# Antibody Fv designs against the BEN domain of human nucleus accumbens-associated protein 1

Target sequence: GTNVYITRAQLMNCHVSAGTRHKVLLRRLLASFFDRNTLANSCGTGIRSSTNDPRRKPLDSRVLHAVKYYCQNFAPNFKESEMNAIAADMCTNARRVV

Starting Fv, numbered sequentially along each chain: VH: QVQLQESGPGLVKPSETLSLTCTVSGFSISDSVWHWVRQAPGKGLEWLGVIDDDGDTNYNTPFTSRLTISVDTSKNQFSLKLSSVTAADTAVYYCAREDEGALDHWGQGTLVTVSS VL: EIVLTQSPDFQSVTPKEKVTITCRASQSVFIFIHWYQQKPDQSPKLLIKHSSTLESGIPSRFSGSGSGTDFTLTINSLEAEDAATYYCQQVSSSTLTFGQGTKLEIK

The predicted pose of the binder on its target:
Amino acid sequence: GTNVYITRAQLMNCHVSAGTRHKVLLRRLLASFFDRNTLANSCGTGIRSSTNDPRRKPLDSRVLHAVKYYCQNFAPNFKESEMNAIAADMCTNARRVV
Amino acid sequence: QVQLQESGPGLVKPSETLSLTCTVSGFSISDSVWHWVRQAPGKGLEWLGVIDDDGDTNYNTPFTSRLTISVDTSKNQFSLKLSSVTAADTAVYYCAREDEGALDHWGQGTLVTVSS
Amino acid sequence: EIVLTQSPDFQSVTPKEKVTITCRASQSVFIFIHWYQQKPDQSPKLLIKHSSTLESGIPSRFSGSGSGTDFTLTINSLEAEDAATYYCQQVSSSTLTFGQGTKLEIK
């Protein structure tokens, strides 16, 4: 596939606020690649299985894979299931506008 | 205004569990990230582990089987338990607060001696 | 596993001199190196964060630089109170490691 790139300054901004907090790092990295509209119209890692809204699309799998791989190297005990749950939660939270 | 104070027994017998508590004042323990660091006499600093604001822990590799870090939010305290201690575990133990990866506040340290 | 190697281990220094301490990482840590000062019988004190940012309340004679694997702490015009052991610390992963320390004594 294609390479996913982030500048040193963007990466630094994500890391500085996160410190040792691996879940915060994941959220900051995902927010760097996916704006709120993209998250609000997405279903995390894939197509939902039941009566999903057809307007919802999976987040770009190449970006998700790169971000998850980076976070796995940062925190080896960070489970992929937890990362997937955080991505889904970000999509859900992006839809909570009144 | 954040202050950290370690407490616990200064003498622990070999094979037993070392148990320490850090009492935090001037800041809510649930809003930050907390570390334990130790220093054997005459030696350098050795990081033991961390507990974050979600309760997730990460431990230095040599300690993964012996170390437990936990939080008691009702007492604004976090704790260290190190099982199966030997004389090699004799050290000054520090608790510390993390801000953006740096340990910006430290307790005064408490010496724990492992001796029969 | 990231190892930090400081140099020198020990240095006897004269007041008003410029002192340079190095920290070398076994793999890139970007800029996520922090520096601490520890005086005898005291807790460590944070001096520099993120390679070069001076912590509030620390005298301006202290400075830091570097990125990647090679980092430097500099004391411009050493004062007697700067006699201490200095440690670098990395946080490029979710774990922390410290360098072995550099002890400065006044000659």
């Amino acid at each position: 596939g294609t390479n996913v790139y982030i500048t040193r300054a963007q990466l630094m901004n994500c890391h500085v606020s996160a410190g040792t907090r691996h879940k915060v790092l994941l959220r900051r990295l995902l927010a760097s690649f996916f704006d709120r509209n993209t998250l609000a119209n997405s279903c995390g890692t894939g197509i939902r299985s039941s009566t999903n809204d057809p307007r919802r699309k999976p987040l770009d799998s190449r970006v998700l894979h790169a971000v998850k791989y980076y976070c796995q190297n940062f925190a080896p005990n960070f489970k992929e299931s937890e990362m997937n749950a955080i991505a889904a939660d970000m999509c859900t939270n992006a839809r909570r506008v009144v | 205004q954040v202050q950290l104070q370690e407490s616990g027994p200064g003498l622990v017998k070999p094979s037993e569990t070392l148990s320490l508590t850090c009492t935090v004042s001037g800041f809510s323990i649930s809003d930050s990230v907390w570390h334990w660091v130790r220093q054997a006499p005459g030696k350098g600093l050795e990081w033991l582990g961390v507990i974050d604001d979600d309760g997730d822990t990460n431990y230095n590799t040599p300690f993964t089987s012996r170390l437990t870090i936990s939080v008691d939010t009702s007492k604004n305290q976090f704790s260290l338990k190190l099982s199966s201690v030997t004389a090699a575990d004799t050290a000054v133990y520090y608790c510390a607060r993390e801000d953006e990866g740096a340990l910006d506040h430290w307790g005064q340290g408490t010496l724990v001696t492992v001796s029969s | 596993e990231i190892v930090l190697t400081q140099s020198p281990d020990f240095q006897s220094v004269t007041p008003k001199e410029k002192v340079t301490i190095t920290c070398r990482a076994s793999q890139s840590v970007f800029i996520f190196i922090h520096w601490y000062q520890q005086k005898p019988d005291q807790s460590p004190k944070l001096l520099i964060k993120h390679s070069s940012t001076l912590e509030s309340g620390i005298p301006s004679r202290f400075s830091g630089s570097g990125s990647g694997t090679d980092f430097t702490l500099t004391i411009n015009s050493l004062e007697a109170e700067d006699a201490a052991t200095y440690y670098c610390q990395q946080v490029s992963s979710s774990t922390l490691t410290f360098g072995q320390g550099t002890k400065l004594e006044i000659k």

All structures and binding effects described here came from computation rather than experiment.

## Around the target's V16 and R21

The first design combined two VL substitutions, H to M at position 50 and L to T at position 96. H50 had rested on target V16, while L96 grazed target T20. The pair was predicted to be tolerated, without benefit, so the starting Fv remained the reference. M50 still lay against V16, apparently doing the histidine's job, and T96 made no lasting contact.

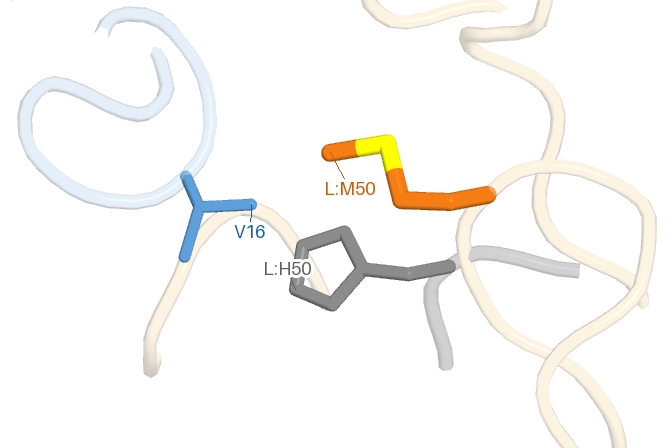
VL H to M at position 50 beside target V16, with the old side chain gray, the new orange and the target blue. Here and below, any dashes link polar atoms that lie close in one sampled model; only those that persist from model to model count as bonds in the text.

Next came E to R at VH position 100 and S to G at VL position 92. The glutamate had touched target V16 and S17, and the serine skimmed H15 and F74. This design was expected to enhance affinity and became the reference. VH R100 kept the V16 contact, joined by VL F32. The charge reversal or the glycine's flexibility may have helped, but the contacts showed no clear cause.

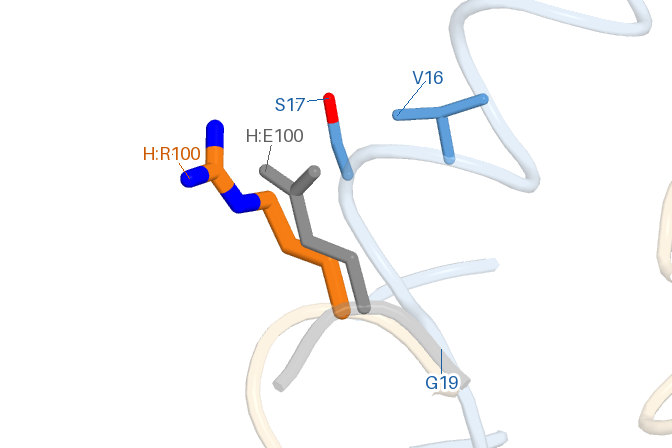
VH E to R at position 100, with target V16, S17 and G19.

V to Y at VH position 33 and H to W at VL position 50 enlarged residues lying against target R21 and V16, respectively. A slight reduction in affinity was expected, and neither was kept. VL W50 spread onto target M12 and H15, but VL F32 lost M12 and V16, and VH E98 packed less against T20. The larger rings may have traded old contacts for new.

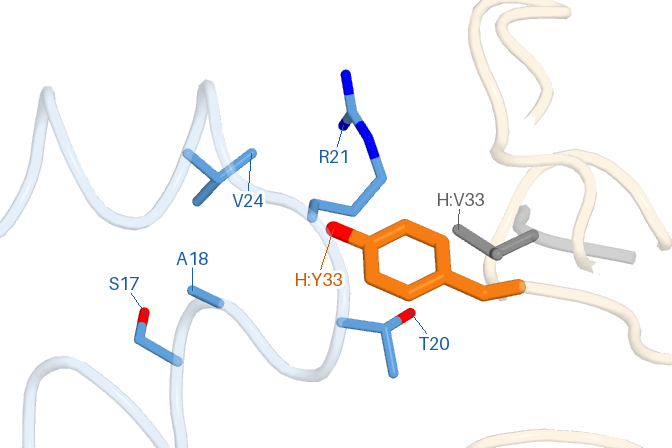
VH V to Y at position 33, near target T20, R21 and V24.

D to W at VH position 53 replaced a salt-bridge partner of target R21, while F to T at VL position 32 removed a ring touching target M12, H15 and V16. Predicted to be advantageous, both entered the reference. W53 lay across target R21 and V24, and T32 retained H15. VH D52 now paired with R21, and VH D54 with target K23. The design plausibly gained nonpolar packing while a neighboring aspartate took over the charge pairing.

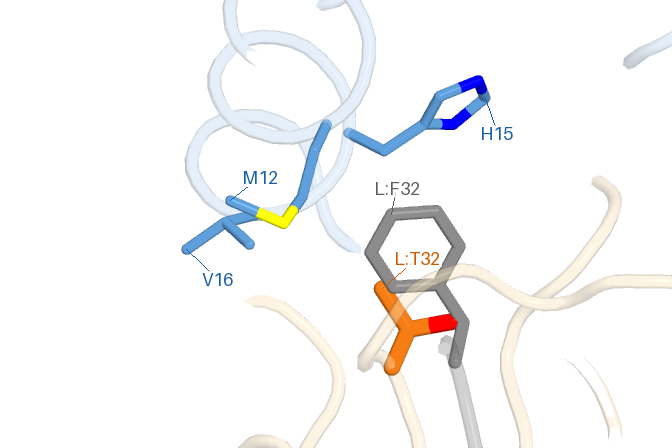
VL F to T at position 32, with target M12, H15 and V16.

In VL, T to L at position 32, against target H15, accompanied T to L at position 95, which had no stable contact. Affinity was expected to be essentially unchanged, and the reference stood. L32 still met H15 and L95 engaged nothing, so the added hydrocarbon apparently found little to cover.

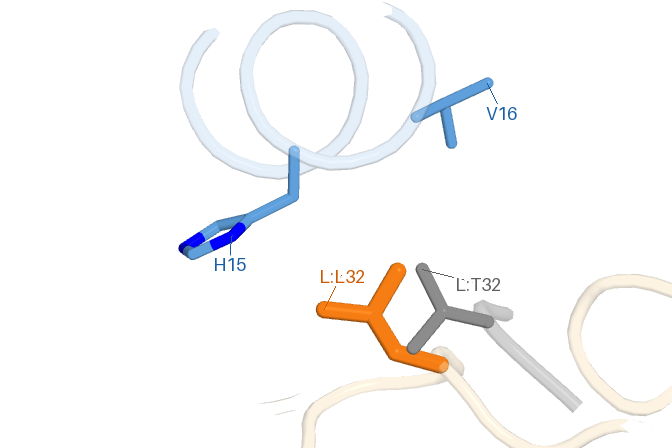
VL T to L at position 32, with target H15 and V16.

## The target's G19–R21 loop and F74

E to F at VH position 98 was paired with S to G at VL position 94. E98 had hydrogen-bonded to the backbone and side chain of target T20, while S94 bonded to the target's F74 backbone and touched A75. The pair was predicted to be severely damaging and was dropped. No reliable binding arrangement emerged, possibly because phenylalanine could not replace the glutamate's hydrogen bonds.

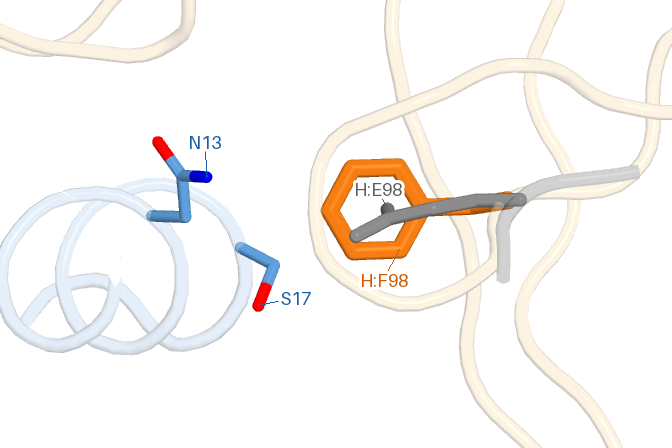
VH E to F at position 98, with target N13 and S17 and the old binder overlaid on the new pose.

The same partners of T20 and F74 were changed again, with E to Y at VH position 98 and S to V at VL position 94. This design was expected to reduce affinity sharply and was discarded. Its placement on the target was uncertain, suggesting that a hydroxyl on a bulky ring was no substitute for the carboxylate, although the valine may have contributed.

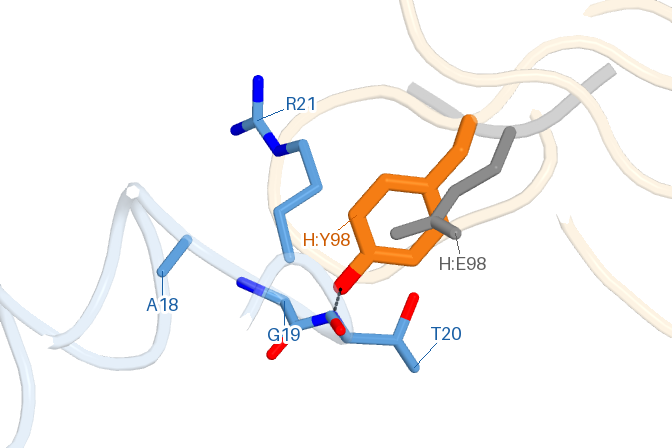
VH E to Y at position 98, with target A18, G19, T20 and R21.

Within VH, E to V at position 98 removed the T20 partner, and R to F at position 100 replaced a residue brushing target V16, S17 and G19. Severe damage was predicted, leaving the reference in place. The complex could not be modelled convincingly even with VL S94 intact. Losing E98 was the likeliest common cause across these three designs, though it was never tested alone.

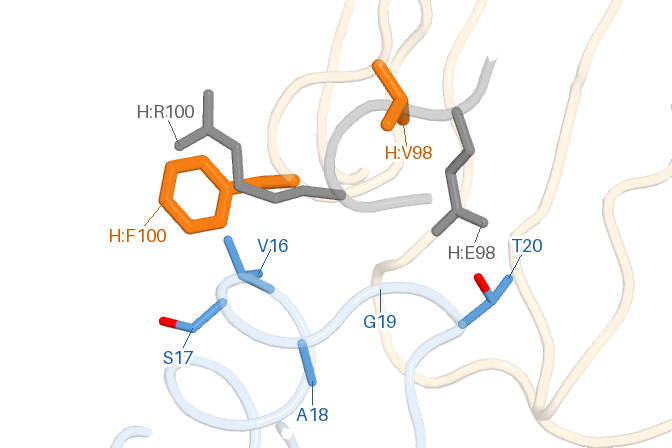
VH E to V at position 98 and R to F at position 100, with target V16 through T20.

Also in VH, V to Q at position 33 and D to W at position 52 altered residues packed against target R21, D52 also forming a salt bridge. The combination was predicted to be damaging and was not adopted. The Fv sat differently, with W52 on target R27, R28 and A31 and Q33 loosely nearby. The original contacts with R21 had probably helped orient it.

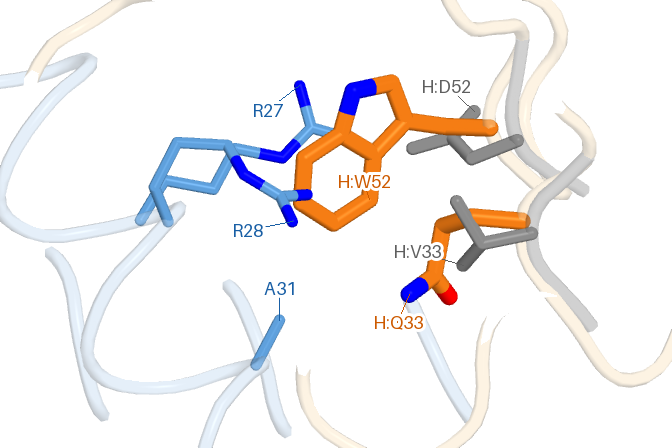
VH D to W at position 52 and V to Q at position 33, with target R27, R28 and A31 and the old binder overlaid on the new pose.

R to E at VH position 100, at the fringe of target V16, S17 and G19, came with S to Q at VL position 94, on target F74 and A75. The design was predicted to be probably damaging and was set aside. Q94 added hydrogen bonds to target T20 and H22, but VH D52 lost its hold on R21. That loss or the restored negative charge may have outweighed them.

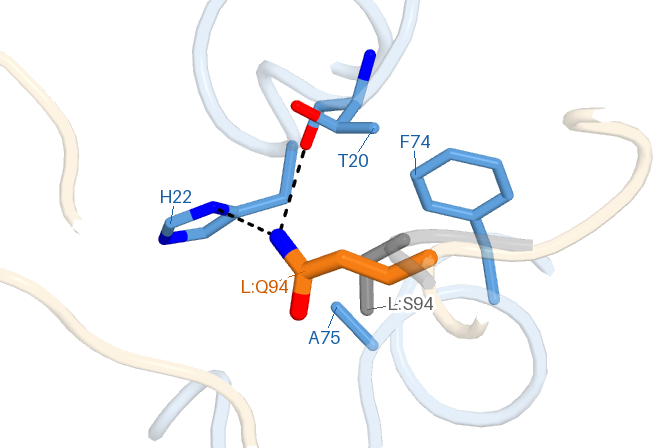
VL S to Q at position 94, with target T20, H22, F74 and A75.

In VL, V to N at position 91 changed a residue lying on target G19 and T20, and S to A at position 94 removed a hydroxyl bonded to the target's F74 backbone. Enhanced affinity was expected, making this the new reference. N91 hydrogen-bonded to the G19 backbone, A94 preserved the main-chain bond to F74, and VL S93 settled against F74. The amide likely suited the accessible backbone at glycine, while the serine hydroxyl seemed dispensable.

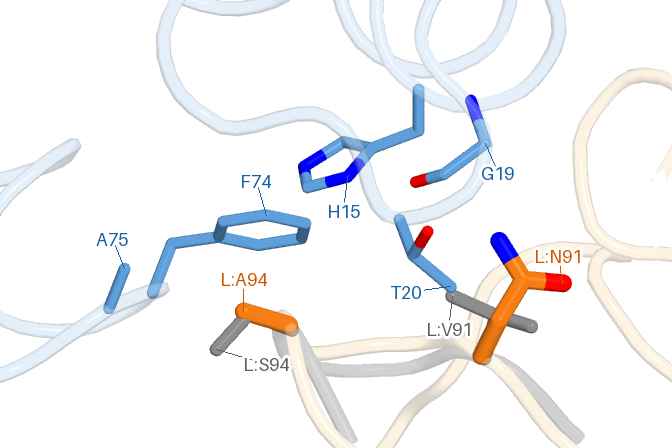
VL V to N at position 91 and S to A at position 94, with target G19, T20, F74 and A75.

## The target helix carrying M12 and H15

I to G at position 31 and T to L at position 32 were combined in VL. I31 had covered target M12 and V16, and T32 had covered H15 and V16. They were predicted to be tolerated but brought no gain and were not retained. G31 scarcely reached M12, whereas L32 now packed against it, perhaps compensating.

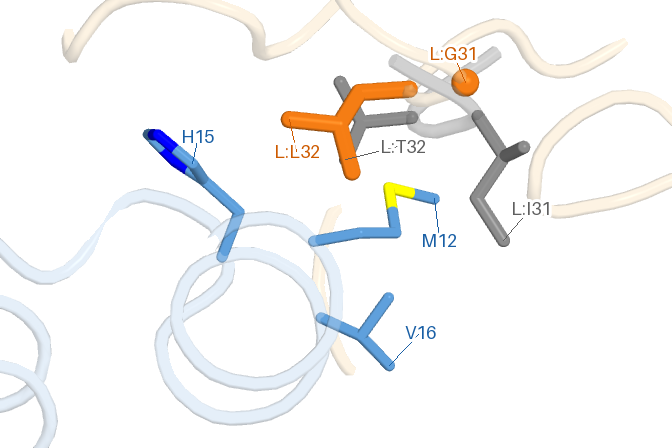
VL I to G at position 31 and T to L at position 32, with target M12, H15 and V16.

Another VL design made F to M at position 30, on target L11, M12 and H15, and N to H at position 91, bonded to target G19. It was expected to reduce affinity, so the reference held. M30 kept the helix contacts, but H91 bonded to the H15 backbone instead of G19, a possible source of the penalty.

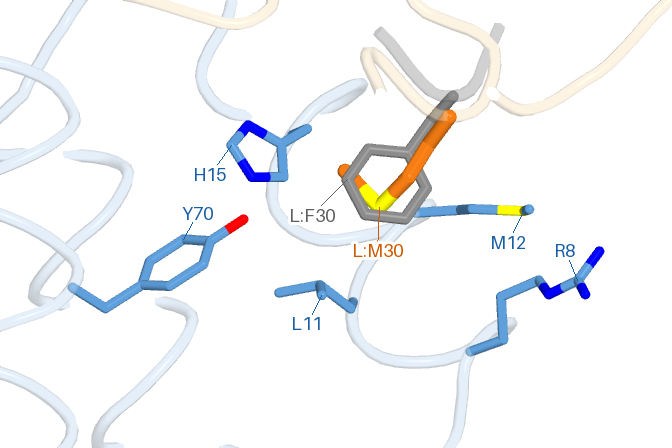
VL F to M at position 30, with target L11, M12 and H15.

F to M at VL position 30, on the same helix patch, was then paired with G to L at VH position 55, which lacked a persistent contact. No real change in affinity was expected, and neither was carried forward. M30 again preserved the packing, and L55 stayed unengaged. This pointed to VL H91 as the previous design's liability.

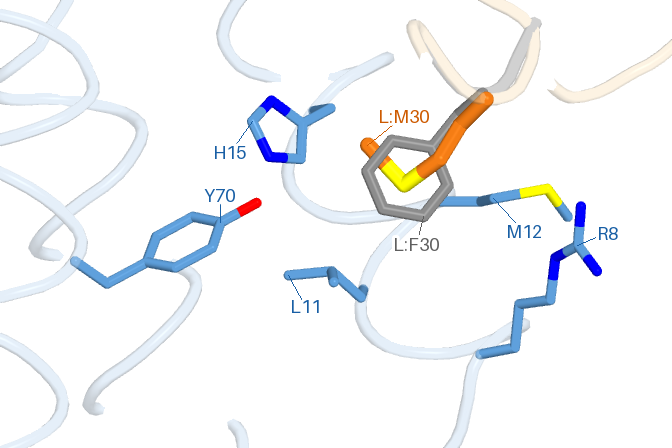
VL F to M at position 30, among target R8, L11, M12, H15 and Y70.

## Around the target's H22, K23 and F74

D to Q at VH position 54, by now only grazing target K23, accompanied S to L at VL position 93, against target F74. The pair was predicted to be neutral, and the reference was unchanged. Both new residues repeated the old contacts, suggesting that these positions had some latitude.

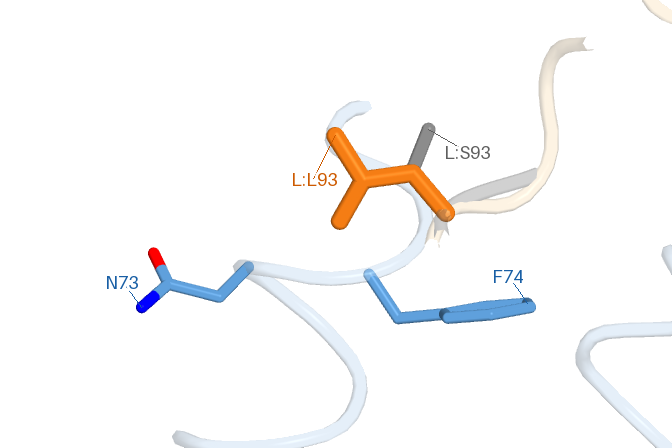
VL S to L at position 93, with target N73 and F74.

In VH, H to T at position 35 shortened a residue brushing target T20, while D to W at position 56 replaced an aspartate paired with target K23 but near the like-charged E82. Reduced affinity was expected, and both were rejected. W56 packed against target R21, H22 and N77, hydrogen-bonding to H22 and N77, while T35 lost touch and VH W53 left V24. The new contacts seemingly did not repay these losses and the missing salt bridge.

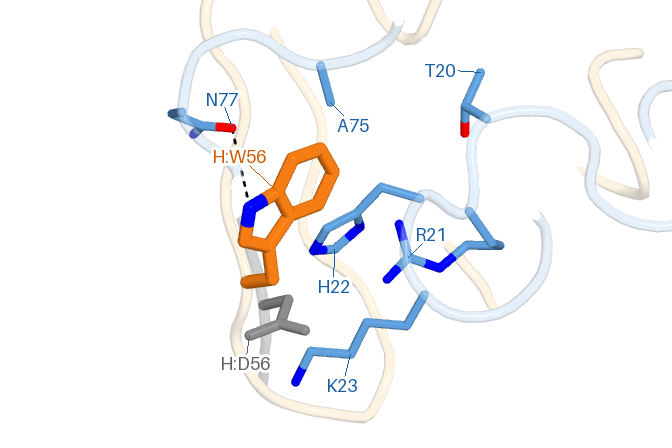
VH D to W at position 56, with target R21, H22, K23 and N77.

R to V at VH position 100, lightly touching target V16, S17 and G19, was combined with A to M at VL position 94, on target F74 and A75. The design was predicted to be highly damaging and was not kept. V100 remained peripheral and M94 reached target H22, while VL N91 and S93 lost packing on G19 and F74. Crowding or the lost positive charge may have mattered, but the contacts did not explain so large a drop.

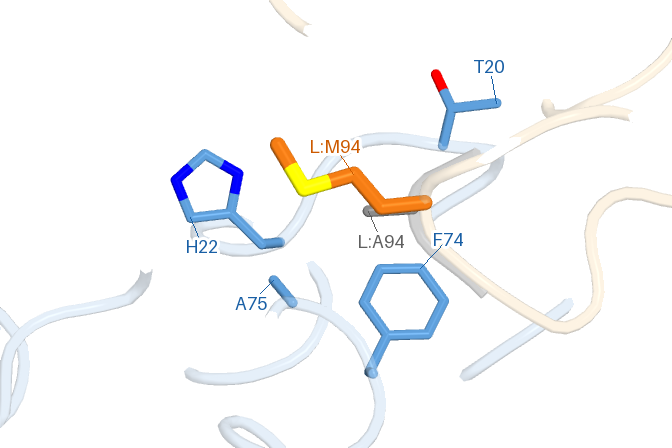
VL A to M at position 94, with target T20, H22, F74 and A75.

## The whole interface

The best design carried VH W53 and R100 with VL T32, N91, G92 and A94. It was expected to enhance affinity greatly over the starting Fv, with moderate confidence in its modelled interface.

Its sequence: VH: QVQLQESGPGLVKPSETLSLTCTVSGFSISDSVWHWVRQAPGKGLEWLGVIDWDGDTNYNTPFTSRLTISVDTSKNQFSLKLSSVTAADTAVYYCAREDRGALDHWGQGTLVTVSS VL: EIVLTQSPDFQSVTPKEKVTITCRASQSVFITIHWYQQKPDQSPKLLIKHSSTLESGIPSRFSGSGSGTDFTLTINSLEAEDAATYYCQQNGSATLTFGQGTKLEIK

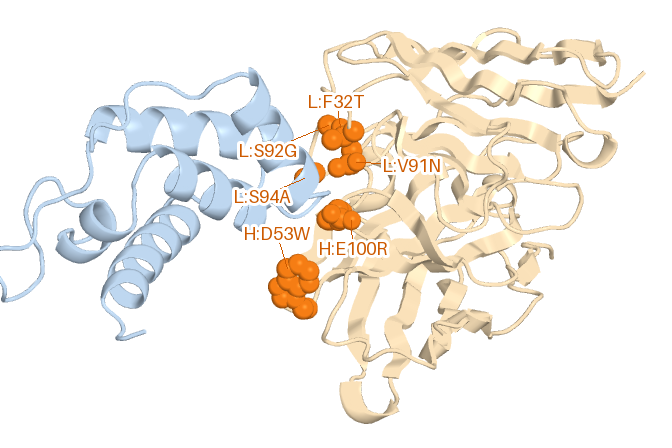
The final complex, with the target pale blue, the binder pale orange and side chains that differ from the start as orange spheres.

The predictions favored polar partners for the target's G19 and T20, above all glutamate at VH 98, along with asparagine at VL 91. Around target R21, K23 and V24, they favored aspartates at VH 52 and 56 beside nonpolar packing from VH V33 and W53. Target F74 was best met by a small residue at VL 94 that kept the main-chain hydrogen bond. The target's M12–V16 stretch accepted varied, mostly nonpolar coverage from VL 30–32 and 50. Arginine appeared preferable at VH 100, for unclear reasons.

The predictions disfavored replacing VH E98, trading VH D52 or D56 for tryptophan, histidine at VL 91, and larger side chains at VL 94. Because substitutions always came in pairs, each of these single-position preferences remained an inference.